Q: An arginine stands on a helix in the site on this target, an anti-sigma factor antagonist from Phycisphaerae. The binder is a nanobody, and both chains are numbered sequentially.

Target: MQNPAKGLRISSAVREGGPVVRVSGEVDLRTSPQMRDALLRVAGKTPKRLIVDLSDVSYMDSSGVGTLVEIKRLVERSGGRLVLVGLQPRVRSVFEVTQLDRFFDIAKDINDATHL

Starting nanobody: QVQLQESGGGSVQAGGSLRLSCVASGSISSFNAIDWYRQAPGKQRELVAGISSRGTALYGDFVKGRFTISRDNAKNTVYLQMDSLKPEDTAVYYCAASKKGRGGIVPRYWGHGTQVTVSS

In silico complex, binder last:
């Protein structure tokens, strides 16, 4: 019997601005496939807006950022938009030093994301 | 062609527990995820829980820790343990098997559903 993977906690809900996927924990090479699996499942429904709530993500490295790049391109190919919310300062710095903060739509919270 | 069969539904009182099973026929190993959805009358079908081939669980926000999804690869079966059931959990529960397509991981096959009724 195979138990659910450990490392990240991932949940989703459909809200007025589209689906919201909440990720909790640390995103690195070991755990980023878990985030990818979940986001691919939601992206498969071709949403016009996919909100990724990262407010409980305390750490993210280049594997996590690379996963989000893949998902953004996938969602945009279907005519949708990926919006990231709730970046903690440490995680936001990773996006800023690589200049990927300009590549992504980033909002403070879910309410602000619904205007993008 | 894959067929999915749900079982374990039924009637319980609020606070009770049920365990749903989804047994797949055919080549289950080719699917990227097995998911449980539910649909109450007049509502849209919503994700309850899903589990990927690597064991990654995804839950609907309303679950709030009350349900646990698991997978037994040897039996080609996915389980949904439902604890602390509430009347609002009353719905038909469907198993779905999903594959990666062009736009992500998409349901390809659906079971017939099993009724869960939670009385106060």
């Amino acid at each position: 019997m195979q138990n659910p993977a450990k490392g990240l906690r991932i949940s989703s809900a459909v809200r007025e601005g589209g689906p919201v996927v909440r990720v909790s924990g640390e995103v690195d090479l070991r755990t980023s496939p878990q985030m990818r699996d979940a986001l691919l499942r939601v992206a498969g429904k071709t949403p016009k807006r996919l909100i990724v709530d990262l407010s409980d993500v305390s750490y993210m490295d280049s594997s996590g950022v690379g996963t989000l790049v893949e998902i953004k391109r996938l969602v945009e190919r279907s005519g949708g938009r990926l919006v990231l919310v709730g970046l903690q300062p440490r995680v936001r710095s990773v996006f800023e030093v690589t200049q990927l903060d300009r590549f992504f739509d980033i909002a403070k919270d879910i309410n602000d994301a619904t205007h993008l | 062609q894959v067929q999915l069969q749900e079982s374990g539904g039924g009637s319980v009182q609020a606070g009770g527990s049920l365990r749903l099973s989804c047994v797949a026929s055919g080549s289950i190993s080719s699917f990227n995820a097995i998911d449980w959805y539910r649909q109450a009358p007049g509502k849209q079908r919503e994700l309850v829980a899903g589990i990927s081939s690597r064991g990654t669980a995804l839950y609907g926000d309303f679950v709030k820790g009350r349900f646990t999804i698991s997978r037994d690869n040897a039996k080609n079966t996915v389980y949904l343990q439902m604890d602390s059931l509430k009347p609002e959990d009353t719905a038909v529960y469907y198993c779905a098997a999903s594959k990666k397509g062009r736009g992500g991981i998409v349901p390809r096959y659906w079971g017939h559903g099993t009724q869960v009724t939670v009385s106060s």

How does the nanobody meet that arginine?

A: The target's Arg41 forms a salt bridge with Asp35 of CDR1 and lies against Ala33, Leu58 and Ile105. CDR2 reaches Gln34, Asp37 and Ala38 on the same helix, while the nanobody's Tyr59 and Asp61 make backbone hydrogen bonds with a target strand running from Ile10 to Ala13. All structures and binding changes here are computed predictions, not observations. Each design is compared with the template, the best sequence so far.

Q: The first design changes Leu58 to Ile in CDR2, with Ser98 to Glu and Arg108 to Asp in CDR3. What happens?

A: It is predicted to bind more tightly and becomes the template. Ile58 keeps leucine's contacts with the target's Ile10, Ser11 and Ala38 but leaves Arg41. Glu98 forms a salt bridge with that arginine, where serine had no lasting contact. Position 108 stays off the target. The pose shifts: Thr56 gains a hydrogen bond to the target's Asp37, while some packing by the nanobody's Tyr37, Ser52 and Arg54 disappears. The new charge pair is a plausible cause, though no mutation is isolated.

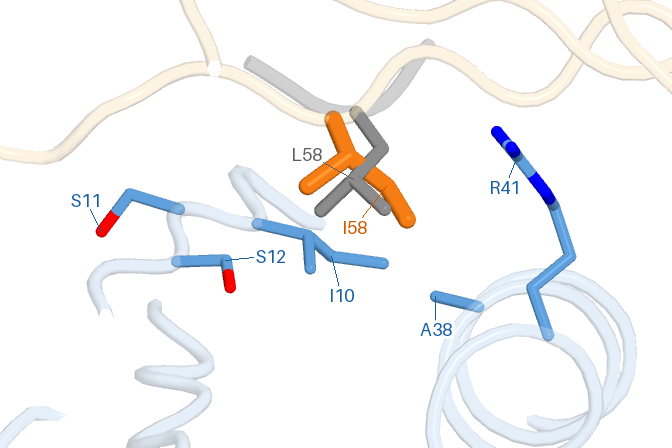
Leu58 to Ile near the target's Ile10, Ser11, Ala38 and Arg41, with the old side chain gray, the new one orange and target residues blue. Dashes in these pictures mark polar contacts in a single prediction; the text goes by what most predictions agree on, which may be fewer bonds.

Q: What about Ser52 to Asp, Glu98 to Ala and Ile105 to Leu?

A: Predicted binding is far weaker, with no reliable pose, so only the template's contacts can guide an explanation. Alanine cannot keep Glu98's salt bridge to Arg41. Ser52 hydrogen-bonds to the target's Asp37, which an aspartate might repel. Ile105 only grazes the target's Lys45.

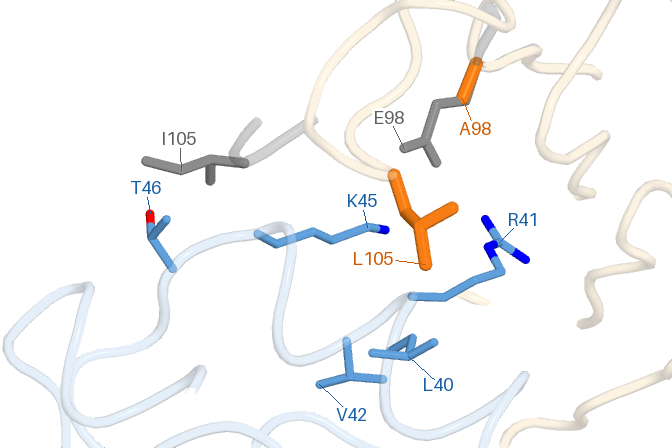
Ile105 to Leu and Glu98 to Ala, overlaid on the template's pose near the target's Arg41 and Lys45.

Q: And Asn32 to Gln in CDR1, with Gly104 to Trp in CDR3?

A: This design is expected to bind much more weakly, and its placement is uncertain. Asn32 only brushes the target's Arg41, and Gly104 its Gly44 and Lys45. Those light contacts explain little, although tryptophan may be too large to sit so near the helix.

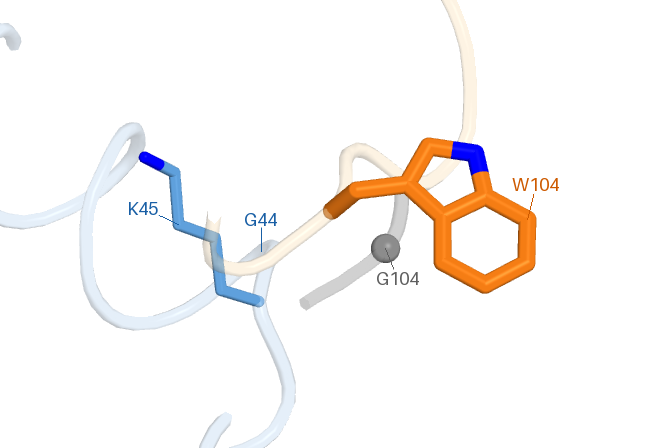
Gly104 to Trp beside the target's Gly44 and Lys45.

Q: How do Ser52 to Lys and Thr56 to His, both in CDR2, fare?

A: The pair is predicted to bind far more weakly, without a trustworthy pose. Both original hydroxyl-bearing residues hydrogen-bond to the target's Asp37, and Thr56 also rests against Gln34. Lysine complements aspartate in charge, but these larger side chains may not fit where the short ones do.

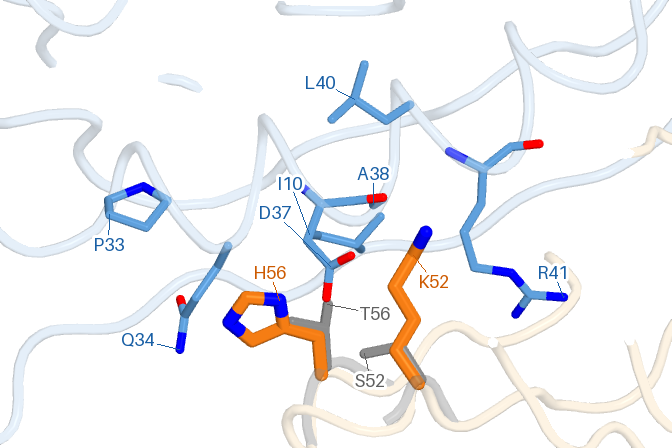
Thr56 to His and Ser52 to Lys, overlaid on the template's pose near the target's Gln34 and Asp37.

Q: Staying in CDR2, what of Gly50 to Leu with Arg54 to Thr?

A: Much weaker binding is predicted, and no dependable arrangement emerges. Gly50 lies just within reach of the target's Arg41, which leucine could crowd. Threonine removes a positive charge near the target's Arg36, which by itself would seem helpful.

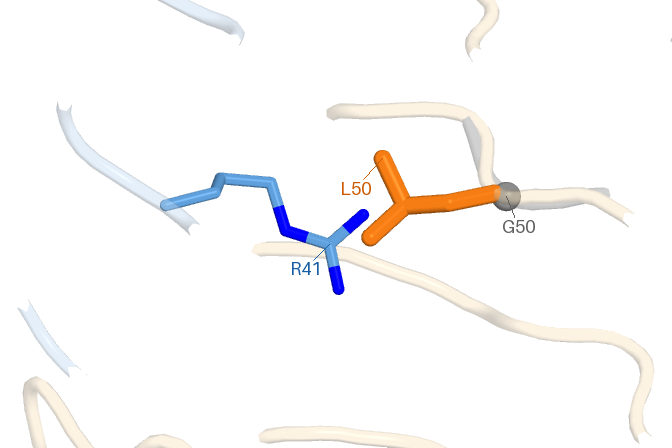
Gly50 to Leu, overlaid on the template's pose beside the target's Arg41.

Q: What follows from Phe31 to Leu in CDR1 and Ala57 to Glu in CDR2?

A: The design is predicted to bind far more tightly, and both mutations enter the template. Position 31 has no lasting target contact before or after, and position 57 still only skims the target's Ile10. What appears is a salt bridge from the nanobody's Arg54 to the target's Asp37. The mutations may settle the loops into a better shape, but their own contacts do not explain the gain.

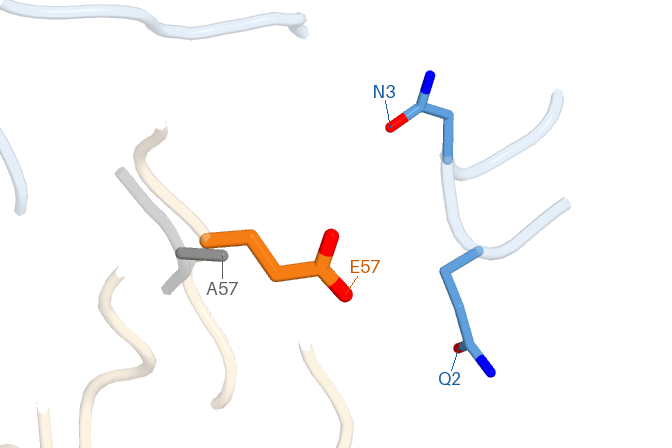
Ala57 to Glu near the target's Gln2 and Asn3.

Q: Take Asp35 to Tyr, Tyr59 to His and Gly103 to Gln, one in each CDR.

A: Together they are predicted to bind much more weakly, leaving the pose unresolved. Tyrosine lacks the charge for Asp35's salt bridge to Arg41, a likely cost. In the template, Tyr59 bonds through its backbone to the target's Ile10 and Ser12, and Gly103 hardly reaches Gly44; their share of the loss is unknown.

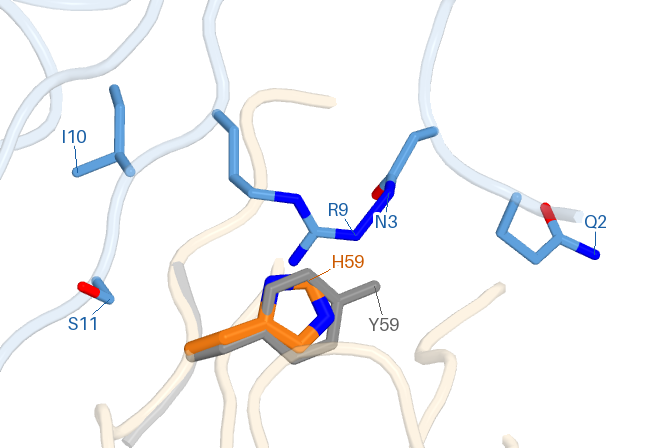
Tyr59 to His, overlaid on the template's pose near the target's Arg9, Ile10 and Ser11.

Q: And Asp35 to Ser with Tyr59 to Pro?

A: Predicted binding is far weaker here too, with no credible pose. Serine also gives up the charge facing the target's Arg41. Proline has no backbone NH and restricts the chain, so it could disrupt pairing with the target strand.

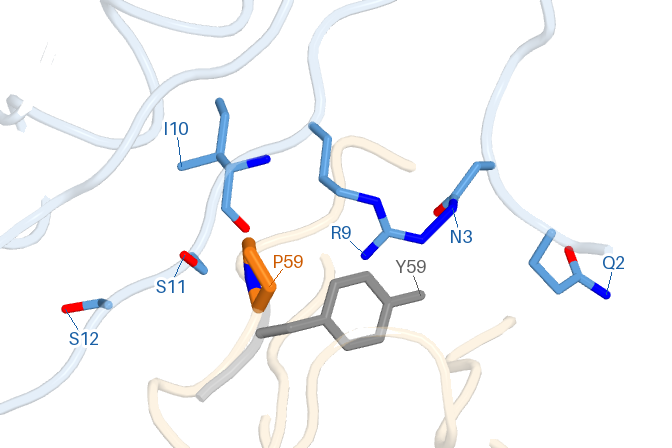
Tyr59 to Pro, overlaid on the template's pose near the target's Ile10, Ser11 and Ser12.

Q: What does Tyr59 to Asp do alongside Gly104 to Ala?

A: Predicted binding is about the same, so the template stays. Asp59 retains the backbone bonds to Ile10 and Ser12 and adds a salt bridge with the target's Arg9. Ala104 makes a backbone hydrogen bond to the target's Gly44, which glycine only brushed. The added contacts bring no net gain, perhaps because exposed polar groups already interact well with water.

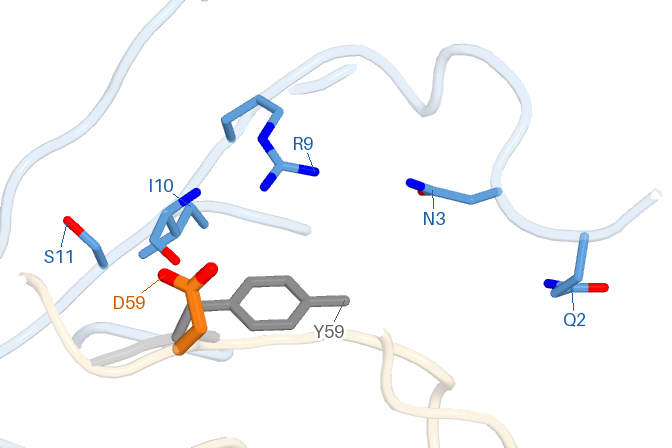
Tyr59 to Asp near the target's Arg9, Ile10 and Ser11.

Q: How about Tyr59 to Phe, Gly103 to Glu and Ile105 to Tyr?

A: This design is predicted to bind more weakly. Phe59 preserves the strand pairing, and Glu103, like glycine, scarcely meets the target's Gly44. Tyr105 lies against the target's Arg41, whereas isoleucine grazed Lys45. The ring might disturb the arginine's surroundings, but the contacts show no clear cause.

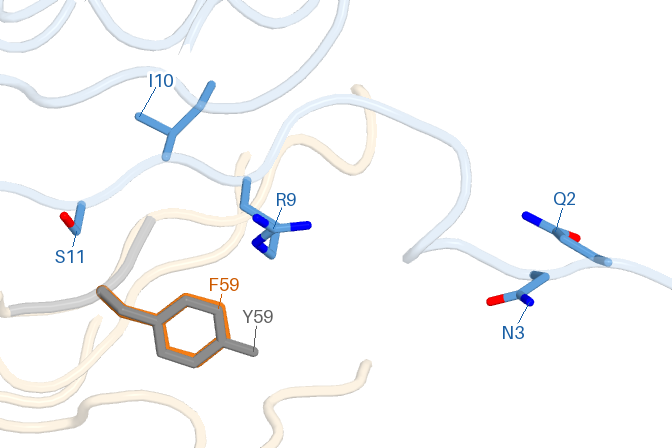
Tyr59 to Phe near the target's Arg9, Ile10 and Ser11.

Q: What if the neighbours change together, Ile58 to Arg and Tyr59 to Thr?

A: The prediction is for much weaker binding and an unreliable pose. Ile58 nestles against the target's Ser11 and Ala38, between strand and helix. Arginine would bring a long, charged chain there, close to Arg41, and might be repelled. Threonine could in principle keep Tyr59's backbone bonds, though its effect is not separable.

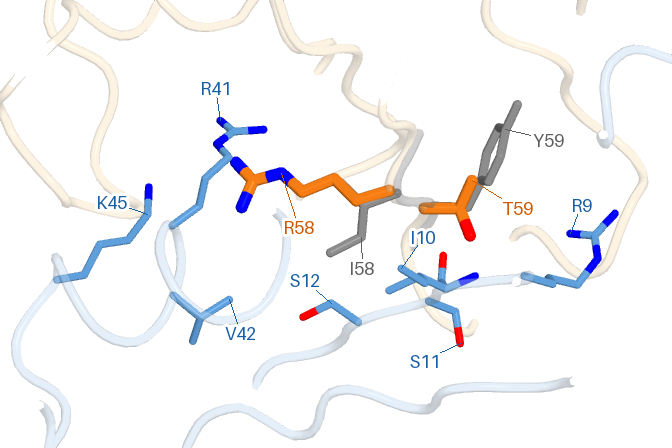
Ile58 to Arg and Tyr59 to Thr, overlaid on the template's pose near the target's Ile10, Ser11 and Arg41.

Q: In CDR3, what comes of Lys99 to Leu and Gly101 to Leu?

A: The design is predicted to bind more tightly and takes over as the template. Neither position holds a steady target contact, before or after. However, neighbouring Glu98 now bridges to the target's Lys45 as well as Arg41. Removing a positive charge and a flexible glycine may help orient that glutamate.

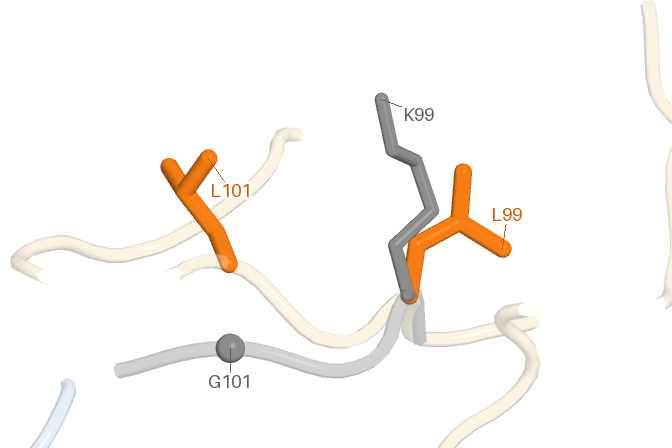
Lys99 to Leu and Gly101 to Leu, with no target residue close enough to be drawn.

Q: What about Ala33 to Glu in CDR1, with Tyr59 to Trp?

A: It is expected to bind far more weakly, and cannot be placed with confidence. Ala33 sits against the target's Arg41. Glutamate offers the opposite charge, but may lack room or be repelled by the nanobody's own Asp35 and Glu98. Tryptophan also adds bulk beside the strand pairing.

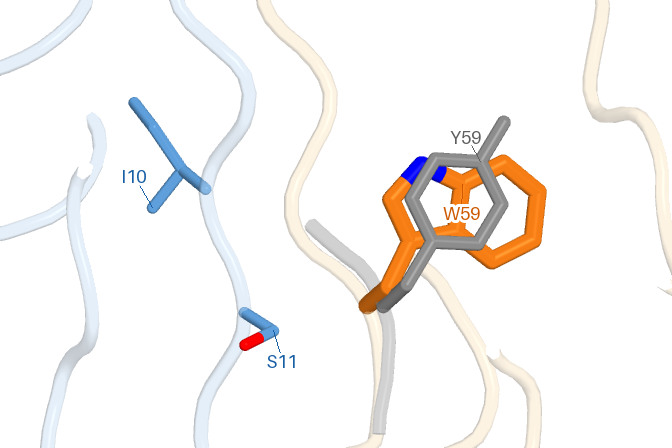
Tyr59 to Trp beside the target's Ile10 and Ser11.

Q: And Asp35 to Gly with Glu98 to Asp?

A: Much weaker binding is predicted, with the pose in doubt. Both of Arg41's acidic partners change: glycine removes one, and aspartate shortens the other, perhaps too much to reach the target's Lys45 as well.

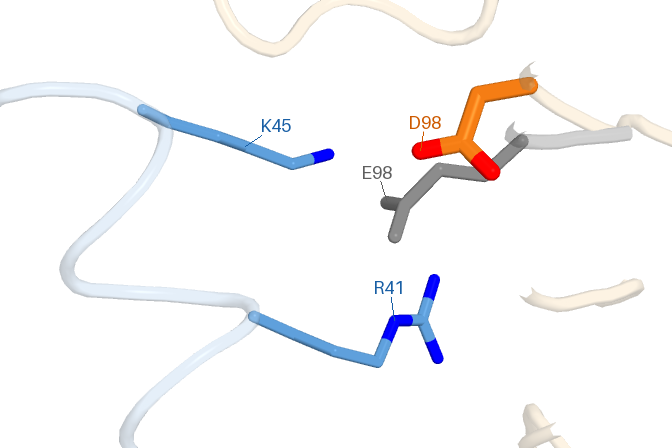
Glu98 to Asp, overlaid on the template's pose beside the target's Arg41 and Lys45.

Q: How does Asn32 to Arg fare with Tyr59 to Phe and Glu98 to Asp?

A: This combination is predicted to bind far more weakly. Asp98 keeps the salt bridge to the target's Arg41 but loses Lys45, consistent with its shorter reach. Arg32 presses against Arg41, which asparagine only brushed, bringing like charges together. Phe59 keeps the backbone bonds. Either the lost bridge or the repulsion could contribute.

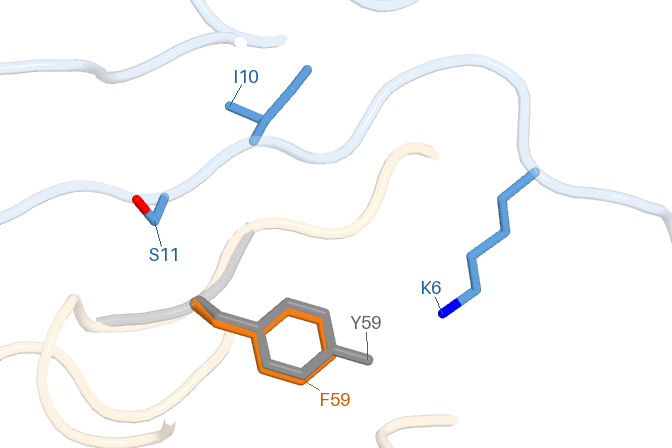
Tyr59 to Phe near the target's Lys6, Ile10 and Ser11.

Q: What happens with Thr56 to Asn and Tyr59 to Gly?

A: Predicted binding is much weaker, and no convincing pose remains. Asparagine can hydrogen-bond, but may not reproduce threonine's fit against the target's Gln34 and Asp37. Glycine could loosen the backbone that pairs with Ile10 and Ser12.

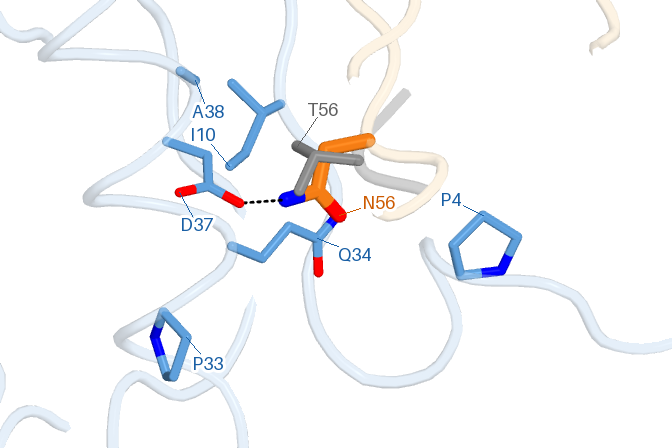
Thr56 to Asn near the target's Gln34, Asp37 and Ala38.

Q: And Ala33 to Met with Tyr59 to Met?

A: These are predicted to bind far more weakly, again without a settled pose. Methionine, like glutamate, is much longer than Ala33, suggesting limited space against the target's Arg41. Both designs also replace Tyr59 at the strand pairing, so that remains an inference.

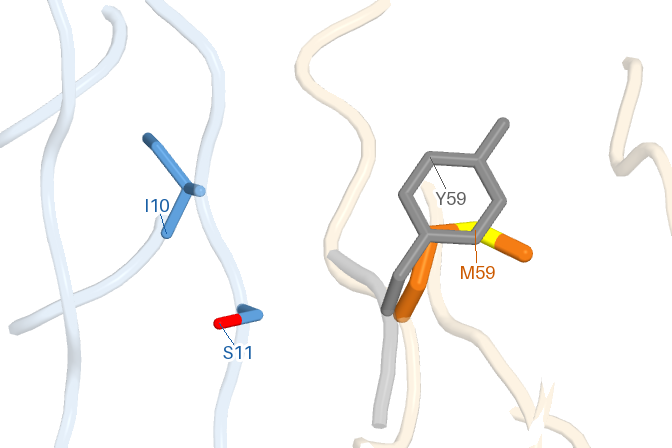
Tyr59 to Met beside the target's Ile10 and Ser11.

Q: Which design comes out best overall?

A: The one carrying Phe31 to Leu, Ala57 to Glu, Leu58 to Ile, Ser98 to Glu, Lys99 to Leu, Gly101 to Leu and Arg108 to Asp. It is predicted to bind far more tightly than the start, with a confidently modelled interface.

Its sequence: QVQLQESGGGSVQAGGSLRLSCVASGSISSLNAIDWYRQAPGKQRELVAGISSRGTEIYGDFVKGRFTISRDNAKNTVYLQMDSLKPEDTAVYYCAAELKLRGGIVPDYWGHGTQVTVSS

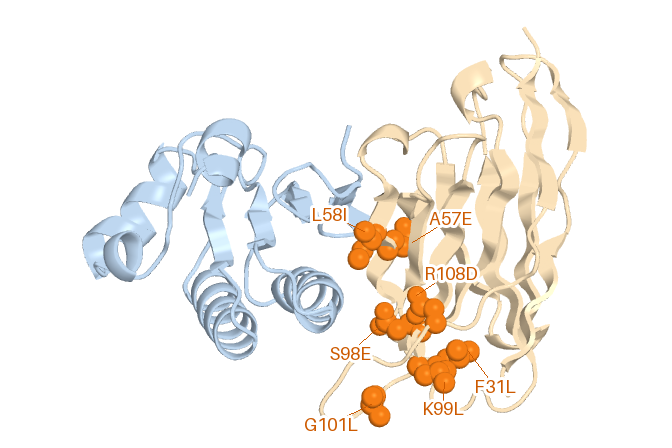
The whole final complex, target pale blue and nanobody pale orange, with side chains that differ from the start as orange spheres.

Q: What does this target want from a binder?

A: The predictions favor acidic partners for its basic helix residues: Asp35 for Arg41, and Glu98, long enough to reach Lys45 too, with a small Ala33 alongside. They favor the short hydroxyl side chains of Ser52 and Thr56, plus positive Arg54, around the target's Asp37.

Along the target strand, the favored design fits hydrophobic Ile58 against Ile10, Ser11 and Ala38. Tyr59 supplies backbone pairing, with aspartate tolerated in one combination, and Asp61 bonds to Ser11 and Ser12 while forming a salt bridge with Arg15. Loop positions with little direct contact also appear to matter.

Since the mutations come in groups, single-position lessons are tentative. Still, the predictions argue against removing or shortening the acids facing Arg41, placing positive charge beside it, adding bulk at nanobody positions 33, 50, 52 or 56, or putting proline or glycine into the strand pairing.